Side-chain preferences of a minibinder against a cyanobacterial ABM domain

The target is an ABM domain-containing protein from Cyanophyceae. Its site combines a helix with exposed hydrophobic side chains, part of another helix and nearby loops. A 67-residue minibinder covers it mainly with helices 2 and 3.

Target sequence: MILRILRAQIFHELRDEFEKGPAIMSVKLVLSQKGCVSCQVTKPLHKTSNTYAMISLWENKESLQAFAGEDFEKAAIPAGMNRYISSCSVEHYISTEPFRPKS

Starting binder: QEEEFTPEEREIIEALKRIKREAVERGESQEEIEEVFLAVFEELQEKYGGSLRLIAVVLYAFTLPPQ

Folding the sequences together gives this model.
């Protein structure tokens, strides 16, 4: 499986608005994509940080390419997000099985 | 400000704007509006195939003011 991490800088004054609507809608739309195994969006740990991440897991390279295009490693701000996102970056990793604590 | 939406994408945006406006007029919650947008997106996905581009079109319409 392939892990995609998109990091975005959100304009500071728009953080609450972004969290309450666009972030949630984005996750729901991505989760509905063929081959998307999971998707979440984060919040900054610190009030002074404007860095958000969307972390998505994809079954294979083919599903990721169908979603993000052939040049999926090139970051681009979606048209509906220019208002919220000043910059973004994207990284990809081969996902391994997570280690879990014993119950 | 470069809006690269095709005529077909612009028709989708206008349809979603109408759907959102009507839902607001019915007094639907934001969560109910999100569910309507997701349902429409699933139909569009069947017709056009899923992609970041289609998500961008739907998300653009979702973020517009309901006027």
């Amino acid at each position: 499986m392939i892990l995609r991490i998109l990091r975005a800088q959100i304009f500071h004054e728009l953080r609450d608005e972004f969290e309450k609507g666009p972030a949630i809608m984005s996750v729901k739309l991505v989760l509905s994509q063929k081959g998307c195994v999971s998707c979440q969006v984060t919040k900054p740990l610190h009030k002074t940080s404007n860095t958000y991440a969307m972390i998505s897991l994809w079954e294979n390279k083919e599903s990721l390419q169908a979603f993000a295009g052939e040049d999926f490693e090139k970051a681009a701000i979606p048209a509906g997000m220019n208002r919220y996102i000043s910059s973004c970056s994207v990284e990809h990793y081969i996902s391994t099985e997570p280690f879990r604590p014993k119950s | 400000q470069e809006e690269e939406f095709t005529p077909e994408e612009r028709e989708i945006i206008e349809a979603l704007k109408r759907i959102k406006r009507e839902a607001v007029e019915r007094g639907e919650s934001q969560e109910e509006i999100e569910e309507v947008f997701l349902a429409v997106f699933e139909e569009l996905q069947e017709k056009y195939g899923g992609s970041l581009r289609l998500i961008a079109v739907v998300l653009y319409a979702f973020t517009l003011p309901p006027q």

All structures and binding changes here are computational predictions, unconfirmed by measurement. Each variant makes substitutions in the running best binder and is compared with it.

1. Ser51Leu replaces a loop residue whose backbone hydrogen-bonds to target Gln33. The predicted effect is negative. Leucine only grazes target Gln33, Ala66 and Phe67, and binder Ile55 loses target Val30. A hydrophobic side chain may gain too little burial here.

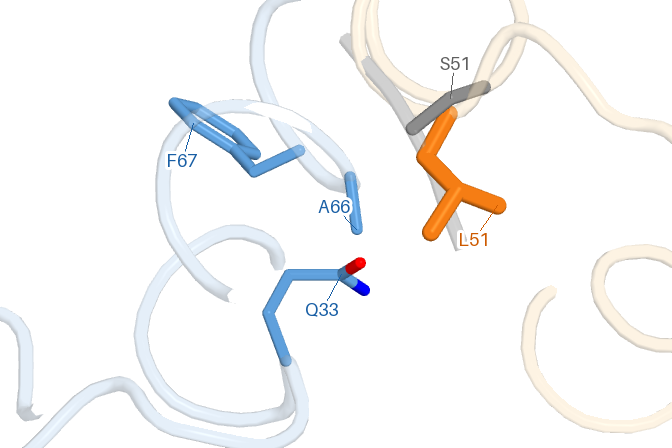
Ser51Leu beside target Gln33, Ala66 and Phe67, with the old side chain gray, the new one orange and target residues blue. Throughout, dashed lines are the polar contacts of just the one model drawn; a bond that most other predictions lack is treated as absent in the text.

2. Glu34Thr, Phe62Leu and Thr63Ser come together. Glu34 touches target Met25 and salt-bridges to Lys28, Phe62 covers target Gly21 and Met25, and Thr63 meets target Pro22 and Tyr84. The modelled interface deteriorates sharply. No reliable binding arrangement emerges, perhaps because three contacting side chains shrink at once.

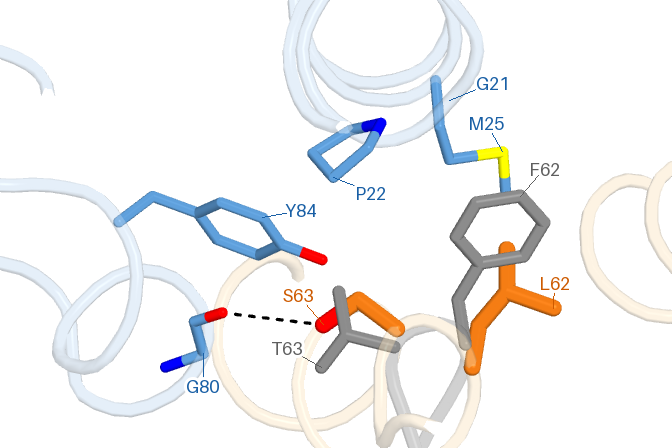
Thr63Ser and Phe62Leu near target Gly21, Pro22, Met25 and Tyr84.

3. Ala56Leu changes a residue skimming target Pro78 to Gly80, while Leu59Glu changes one lying against target Met25, Leu29 and Met81. The pair is predicted to diminish binding. Leu56 reaches target Pro78 and Glu59 hydrogen-bonds to target Ser26, but this probably cannot repay burying a charge and losing both methionine contacts.

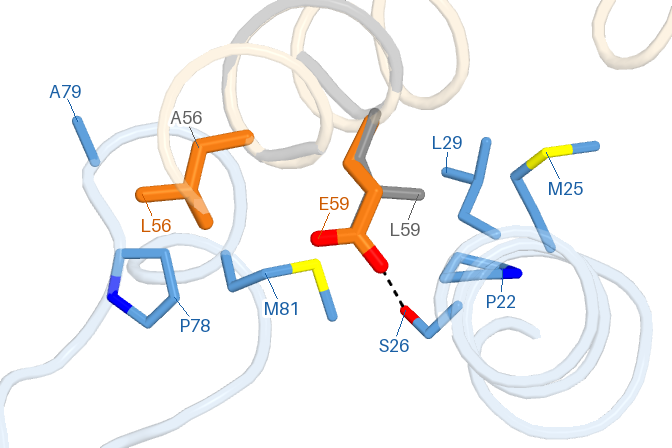
Leu59Glu and Ala56Leu with target Met25, Ser26, Leu29 and Pro78.

4. Ala56Val alone enlarges that lightly contacting alanine. It is inferior by the score. Valine rests on target Ala79, and binder Thr63 gains a hydrogen bond to the target Gly80 backbone, so the contacts do not explain the decline.

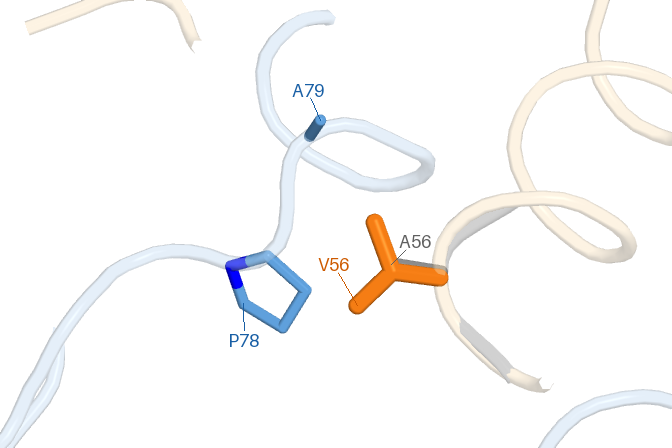
Ala56Val beside target Pro78 and Ala79.

5. Phe37Trp expands a helix 2 ring that lies on target Met25. The variant is predicted to bind more weakly. Tryptophan finds no lasting target contact, suggesting that the larger ring cannot take over phenylalanine's position.

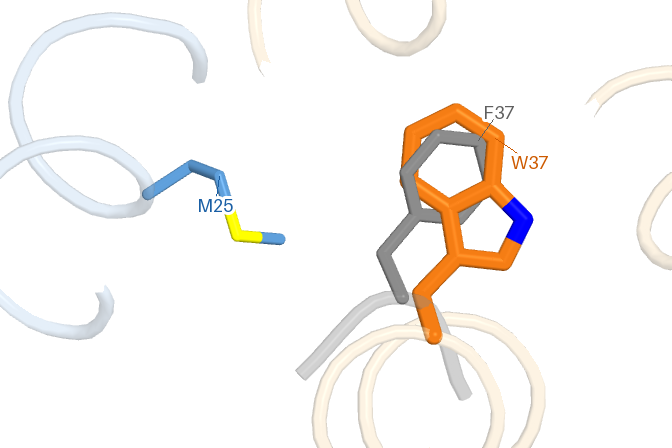
Phe37Trp with target Met25.

6. Leu52Arg is paired with Ala56Leu. Leu52 touches target Phe67 and shares a backbone hydrogen bond with it, while Ala56 skims the target's Pro78 loop. The predicted effect is strongly negative. Arg52 contacts target Phe67 and Ala68 without that bond, and Leu56 meets target Pro78. The missing bond may matter, as may lost packing on target Val30 and Ala79.

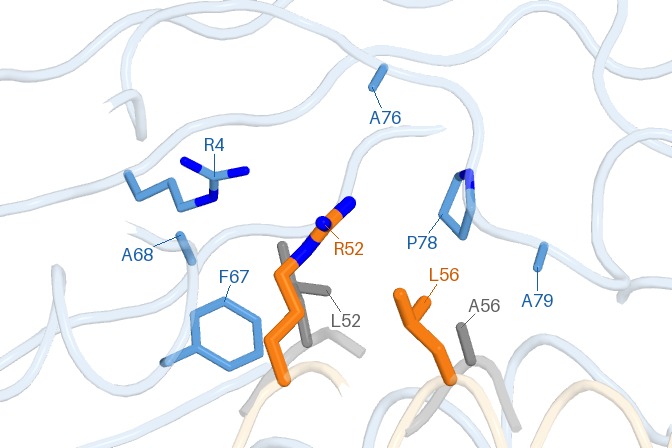
Leu52Arg and Ala56Leu near target Phe67, Ala68 and Pro78.

7. Phe37Lys puts a charged chain in place of the ring on target Met25. Predicted binding falls steeply, and the binder cannot be placed with confidence. Lysine is presumably a poor partner for the nonpolar methionine, and target Lys28 may repel it.

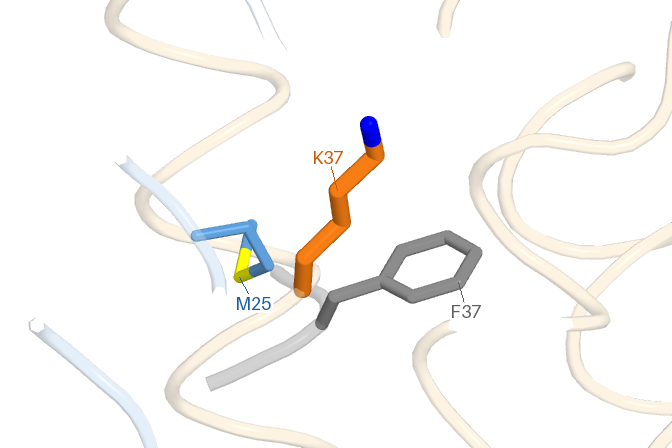
Phe37Lys with target Met25.

8. Glu34Tyr replaces the partner of target Met25 and Lys28. Predicted binding is essentially unchanged, so the running best stays. Tyrosine lies along target Ile24, Met25 and Lys28 and hydrogen-bonds to the Lys20 backbone, plausibly offsetting the lost salt bridge.

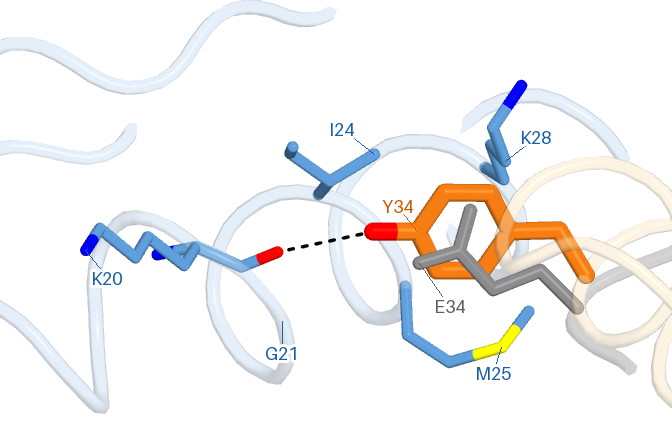
Glu34Tyr beside target Lys20, Ile24, Met25 and Lys28.

9. Ser51Asn alters the loop residue whose backbone bonds to target Gln33. It is predicted to boost binding and becomes the running best. Like leucine, asparagine loses that bond and hardly meets the target. Elsewhere, binder Leu38 gains target Leu29, binder Ala56 gains target Ala79, and binder Leu59 trades target Leu29 for Pro22. Asparagine may favor a turn that seats helix 3 better.

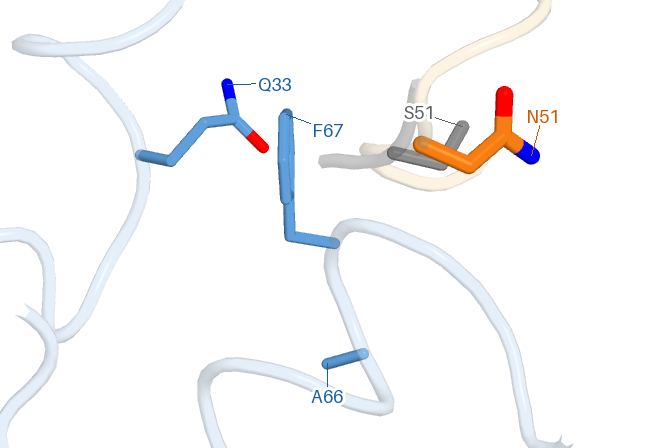
Ser51Asn near target Gln33, Ala66 and Phe67.

10. Gln1Trp, Glu34Lys and Leu59Lys are combined. Gln1 grazes target Asn82, Glu34 pairs with target Lys28, and Leu59 sits among target Pro22, Met25, Ser26 and Met81. The variant is far inferior by the score and yields no dependable complex. Charge repulsion at position 34 and charge burial at 59 are both plausible causes.

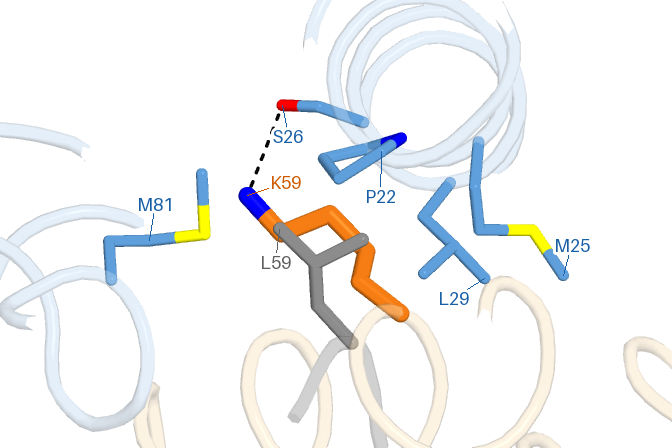
Leu59Lys among target Pro22, Met25, Ser26, Leu29 and Met81.

11. Ala56Thr and Tyr60Arg change helix 3, where alanine touches target Pro78 and Ala79 and tyrosine touches target Gly80. Much weaker binding is predicted. Both new residues keep those partners, while binder Leu59 shifts from target Pro22 back to Leu29. These small differences leave the large drop unexplained.

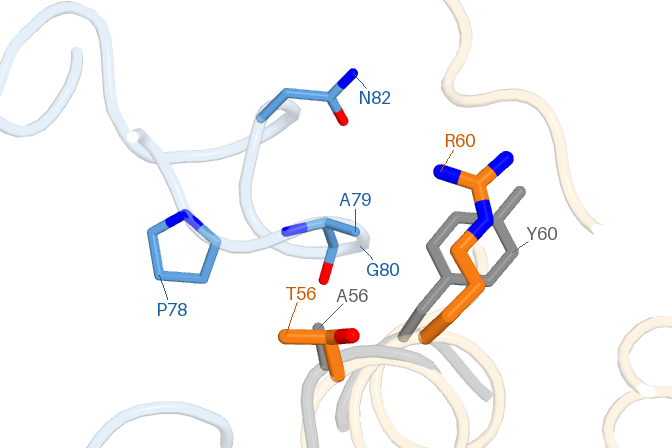
Ala56Thr and Tyr60Arg along target Pro78, Ala79 and Gly80.

12. Gln1Leu changes the terminus near target Asn82, and Leu52Trp changes the residue against target Phe67 and Ala68. The modelled interface deteriorates greatly. Leu1 has no stable partner, and Trp52 keeps its backbone bond to target Phe67 but loses Ala68. Packing on target Ala79 and Pro22 also drops away at binder positions 56 and 59, so the bulky ring may displace helix 3.

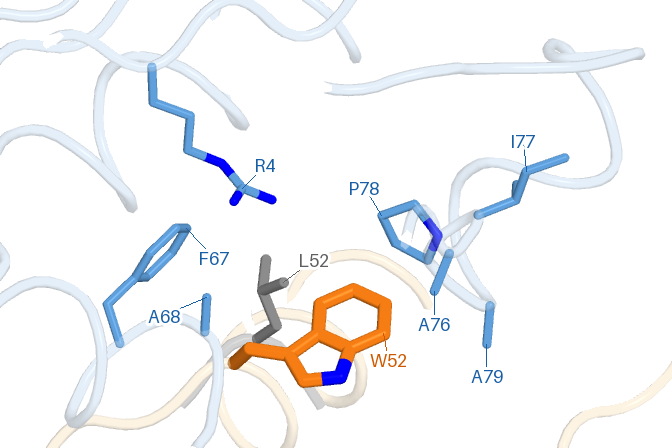
Leu52Trp near target Phe67, Ala68 and Pro78.

13. Glu34Ala truncates the side chain that touches target Met25 and salt-bridges to Lys28. This is predicted to diminish binding severely. Alanine scarcely reaches either, and binder Gln30 loses its bond to the target Lys20 backbone. Since tyrosine is tolerated, reach seems more important than charge.

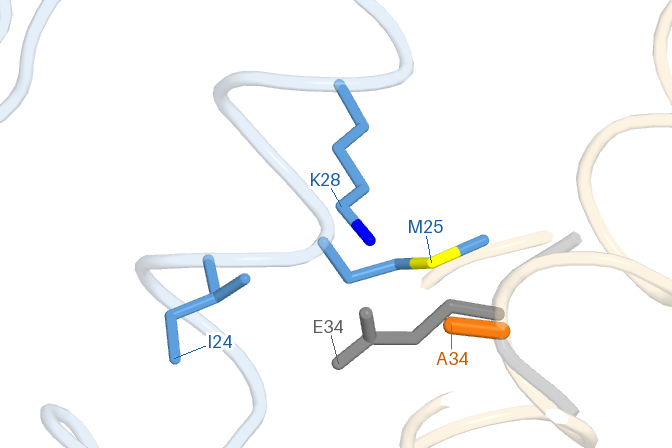
Glu34Ala with target Ile24, Met25 and Lys28.

14. Glu34Gln neutralizes the partner of target Lys28, and Ala56Gly removes the methyl against target Pro78 and Ala79. The modelled interface improves, and both are carried forward. Gln34 hydrogen-bonds to target Lys28 and touches Ile24 and Met25. Gly56 makes little contact, but binder Leu52 reaches target Pro78 and the Asn51 backbone bonds to target Gln33. The helices may settle more snugly, though neither substitution can be credited alone.

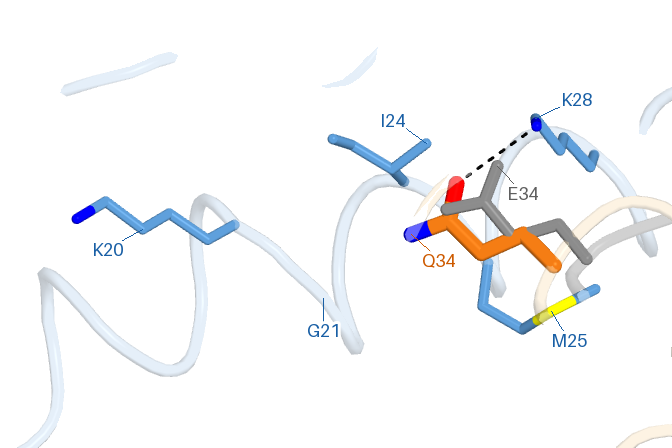
Glu34Gln beside target Ile24, Met25 and Lys28.

15. Leu52Glu, Tyr60Phe and Pro66Val arrive together. Leu52 contacts target Phe67 and Pro78, Tyr60 now contacts target Ala79, and binder Pro66 has no regular partner. The predicted effect is positive, and all three join the running best. Glu52 preserves the backbone bond to target Phe67, Phe60 lies on target Gly80, and Val66 stays unengaged. Binder Leu38 gains target Met25 and Leu29, which may help, but the responsible substitution is unclear.

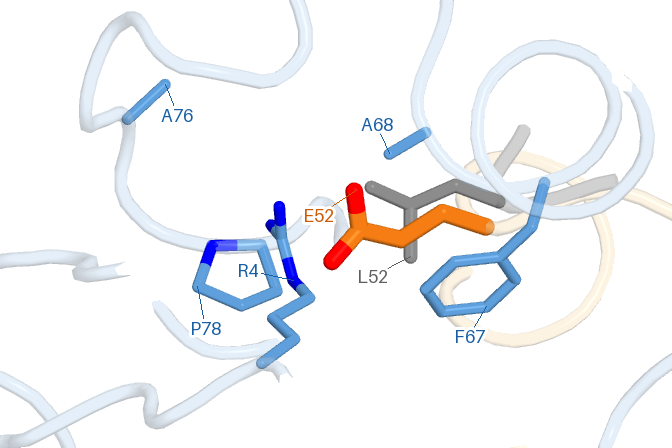
Leu52Glu near target Arg4, Phe67 and Pro78.

16. Phe62Tyr adds a hydroxyl to the ring over target Gly21 and Met25. The variant is about level by the score and is not kept. Tyrosine covers the same residues, so the ring apparently does the work.

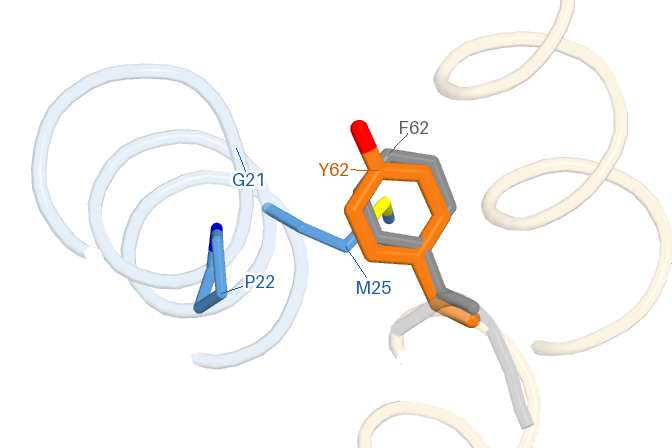
Phe62Tyr with target Gly21, Pro22 and Met25.

17. Thr63Tyr enlarges the residue against target Pro22 and Tyr84. The design is predicted to bind more weakly. Tyrosine hydrogen-bonds to the target Gly21 backbone and touches Pro22 and Met25 but leaves Tyr84. Binder Phe62 also loses target Gly21, suggesting competition between the neighboring rings.

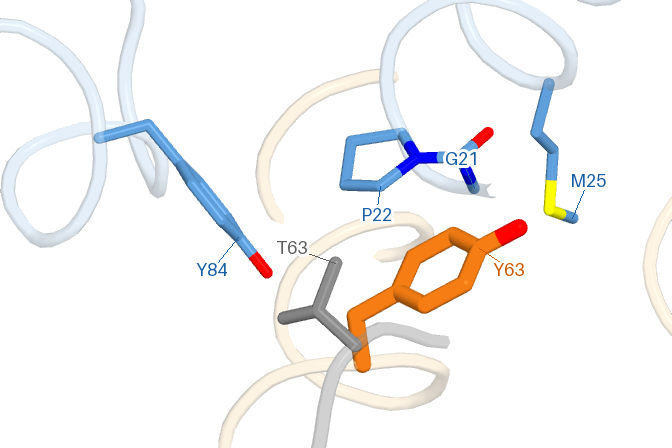
Thr63Tyr among target Gly21, Pro22, Met25 and Tyr84.

18. Phe41Tyr adds a hydroxyl to the helix 2 ring on target Leu29. This variant is predicted to bind more tightly and becomes the running best. Tyrosine keeps that contact and hydrogen-bonds to target Gln33, while binder Gln45 moves its bond from there to the target Ser32 backbone. The gain probably comes from adding a polar contact while the ring stays packed.

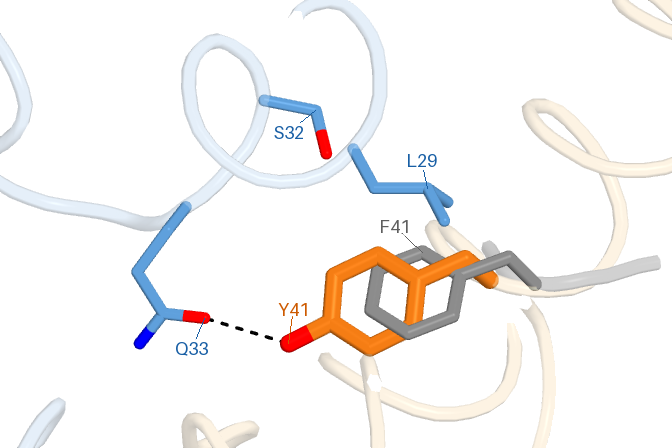
Phe41Tyr beside target Leu29, Ser32 and Gln33.

19. Glu2Gln, Arg53Gln and Ile55Arg are combined. Glu2 and Arg53 merely brush target Asn82 and Ala79 respectively, whereas Ile55 nestles among target Leu29, Val30 and Phe67. The predicted effect is large and negative. Neither glutamine holds a contact, and Arg55 keeps isoleucine's neighbors while bonding to target Ser26. Burying its charge is the likeliest cost, although it is not tested alone.

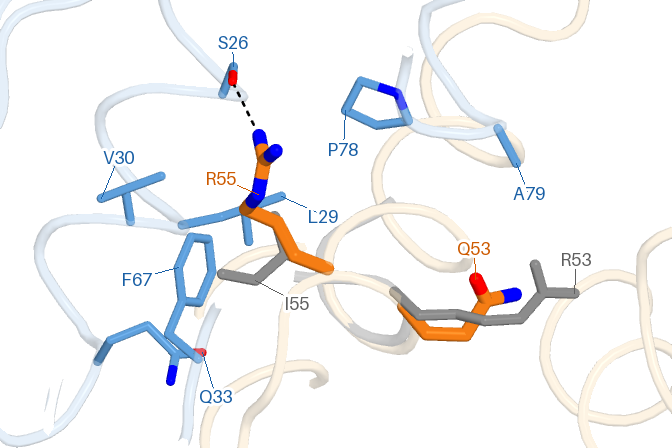
Ile55Arg and Arg53Gln with target Ser26, Leu29, Val30, Phe67 and Ala79.

The best design overall is variant 18, carrying Glu34Gln, Phe41Tyr, Ser51Asn, Leu52Glu, Ala56Gly, Tyr60Phe and Pro66Val. It is predicted to bind far more tightly than the start, with a confidently modelled interface.

Final binder: QEEEFTPEEREIIEALKRIKREAVERGESQEEIQEVFLAVYEELQEKYGGNERLIGVVLFAFTLPVQ

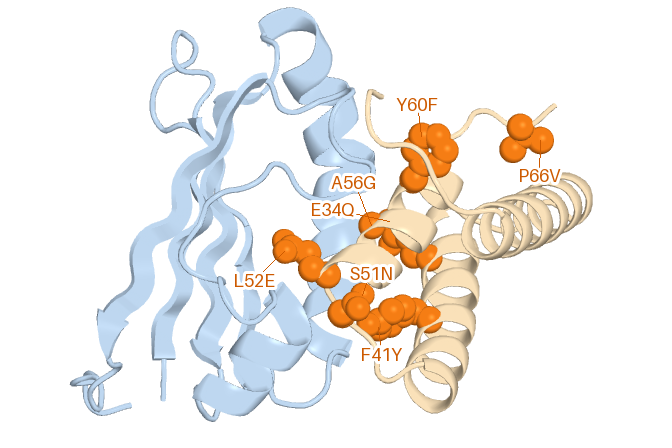
The final complex, with the target pale blue, the binder pale orange and side chains that differ from the start as orange spheres.

For this target, the predictions favor a hydrophobic center. Binder Phe37 and Phe62 cover target Met25, binder Leu38, Tyr41 and Val58 cover target Leu29, and binder Ile55 and Leu59 extend the patch to target Phe67 and Met81. Every variant with a charge at binder position 37, 55 or 59 fares worse, even when a hydrogen bond appears.

Around the rim, they favor a side chain at binder position 34 long enough to reach target Lys28, tyrosine at 41 to bond with target Gln33, and asparagine in the loop at 51. Binder position 52 should keep its backbone bond to target Phe67, as glutamate does, and phenylalanine at 60 is compatible with target Gly80. Small residues are preferred at binder positions 56 and 63, here glycine and threonine, and tryptophan is best avoided at 37 and probably 52.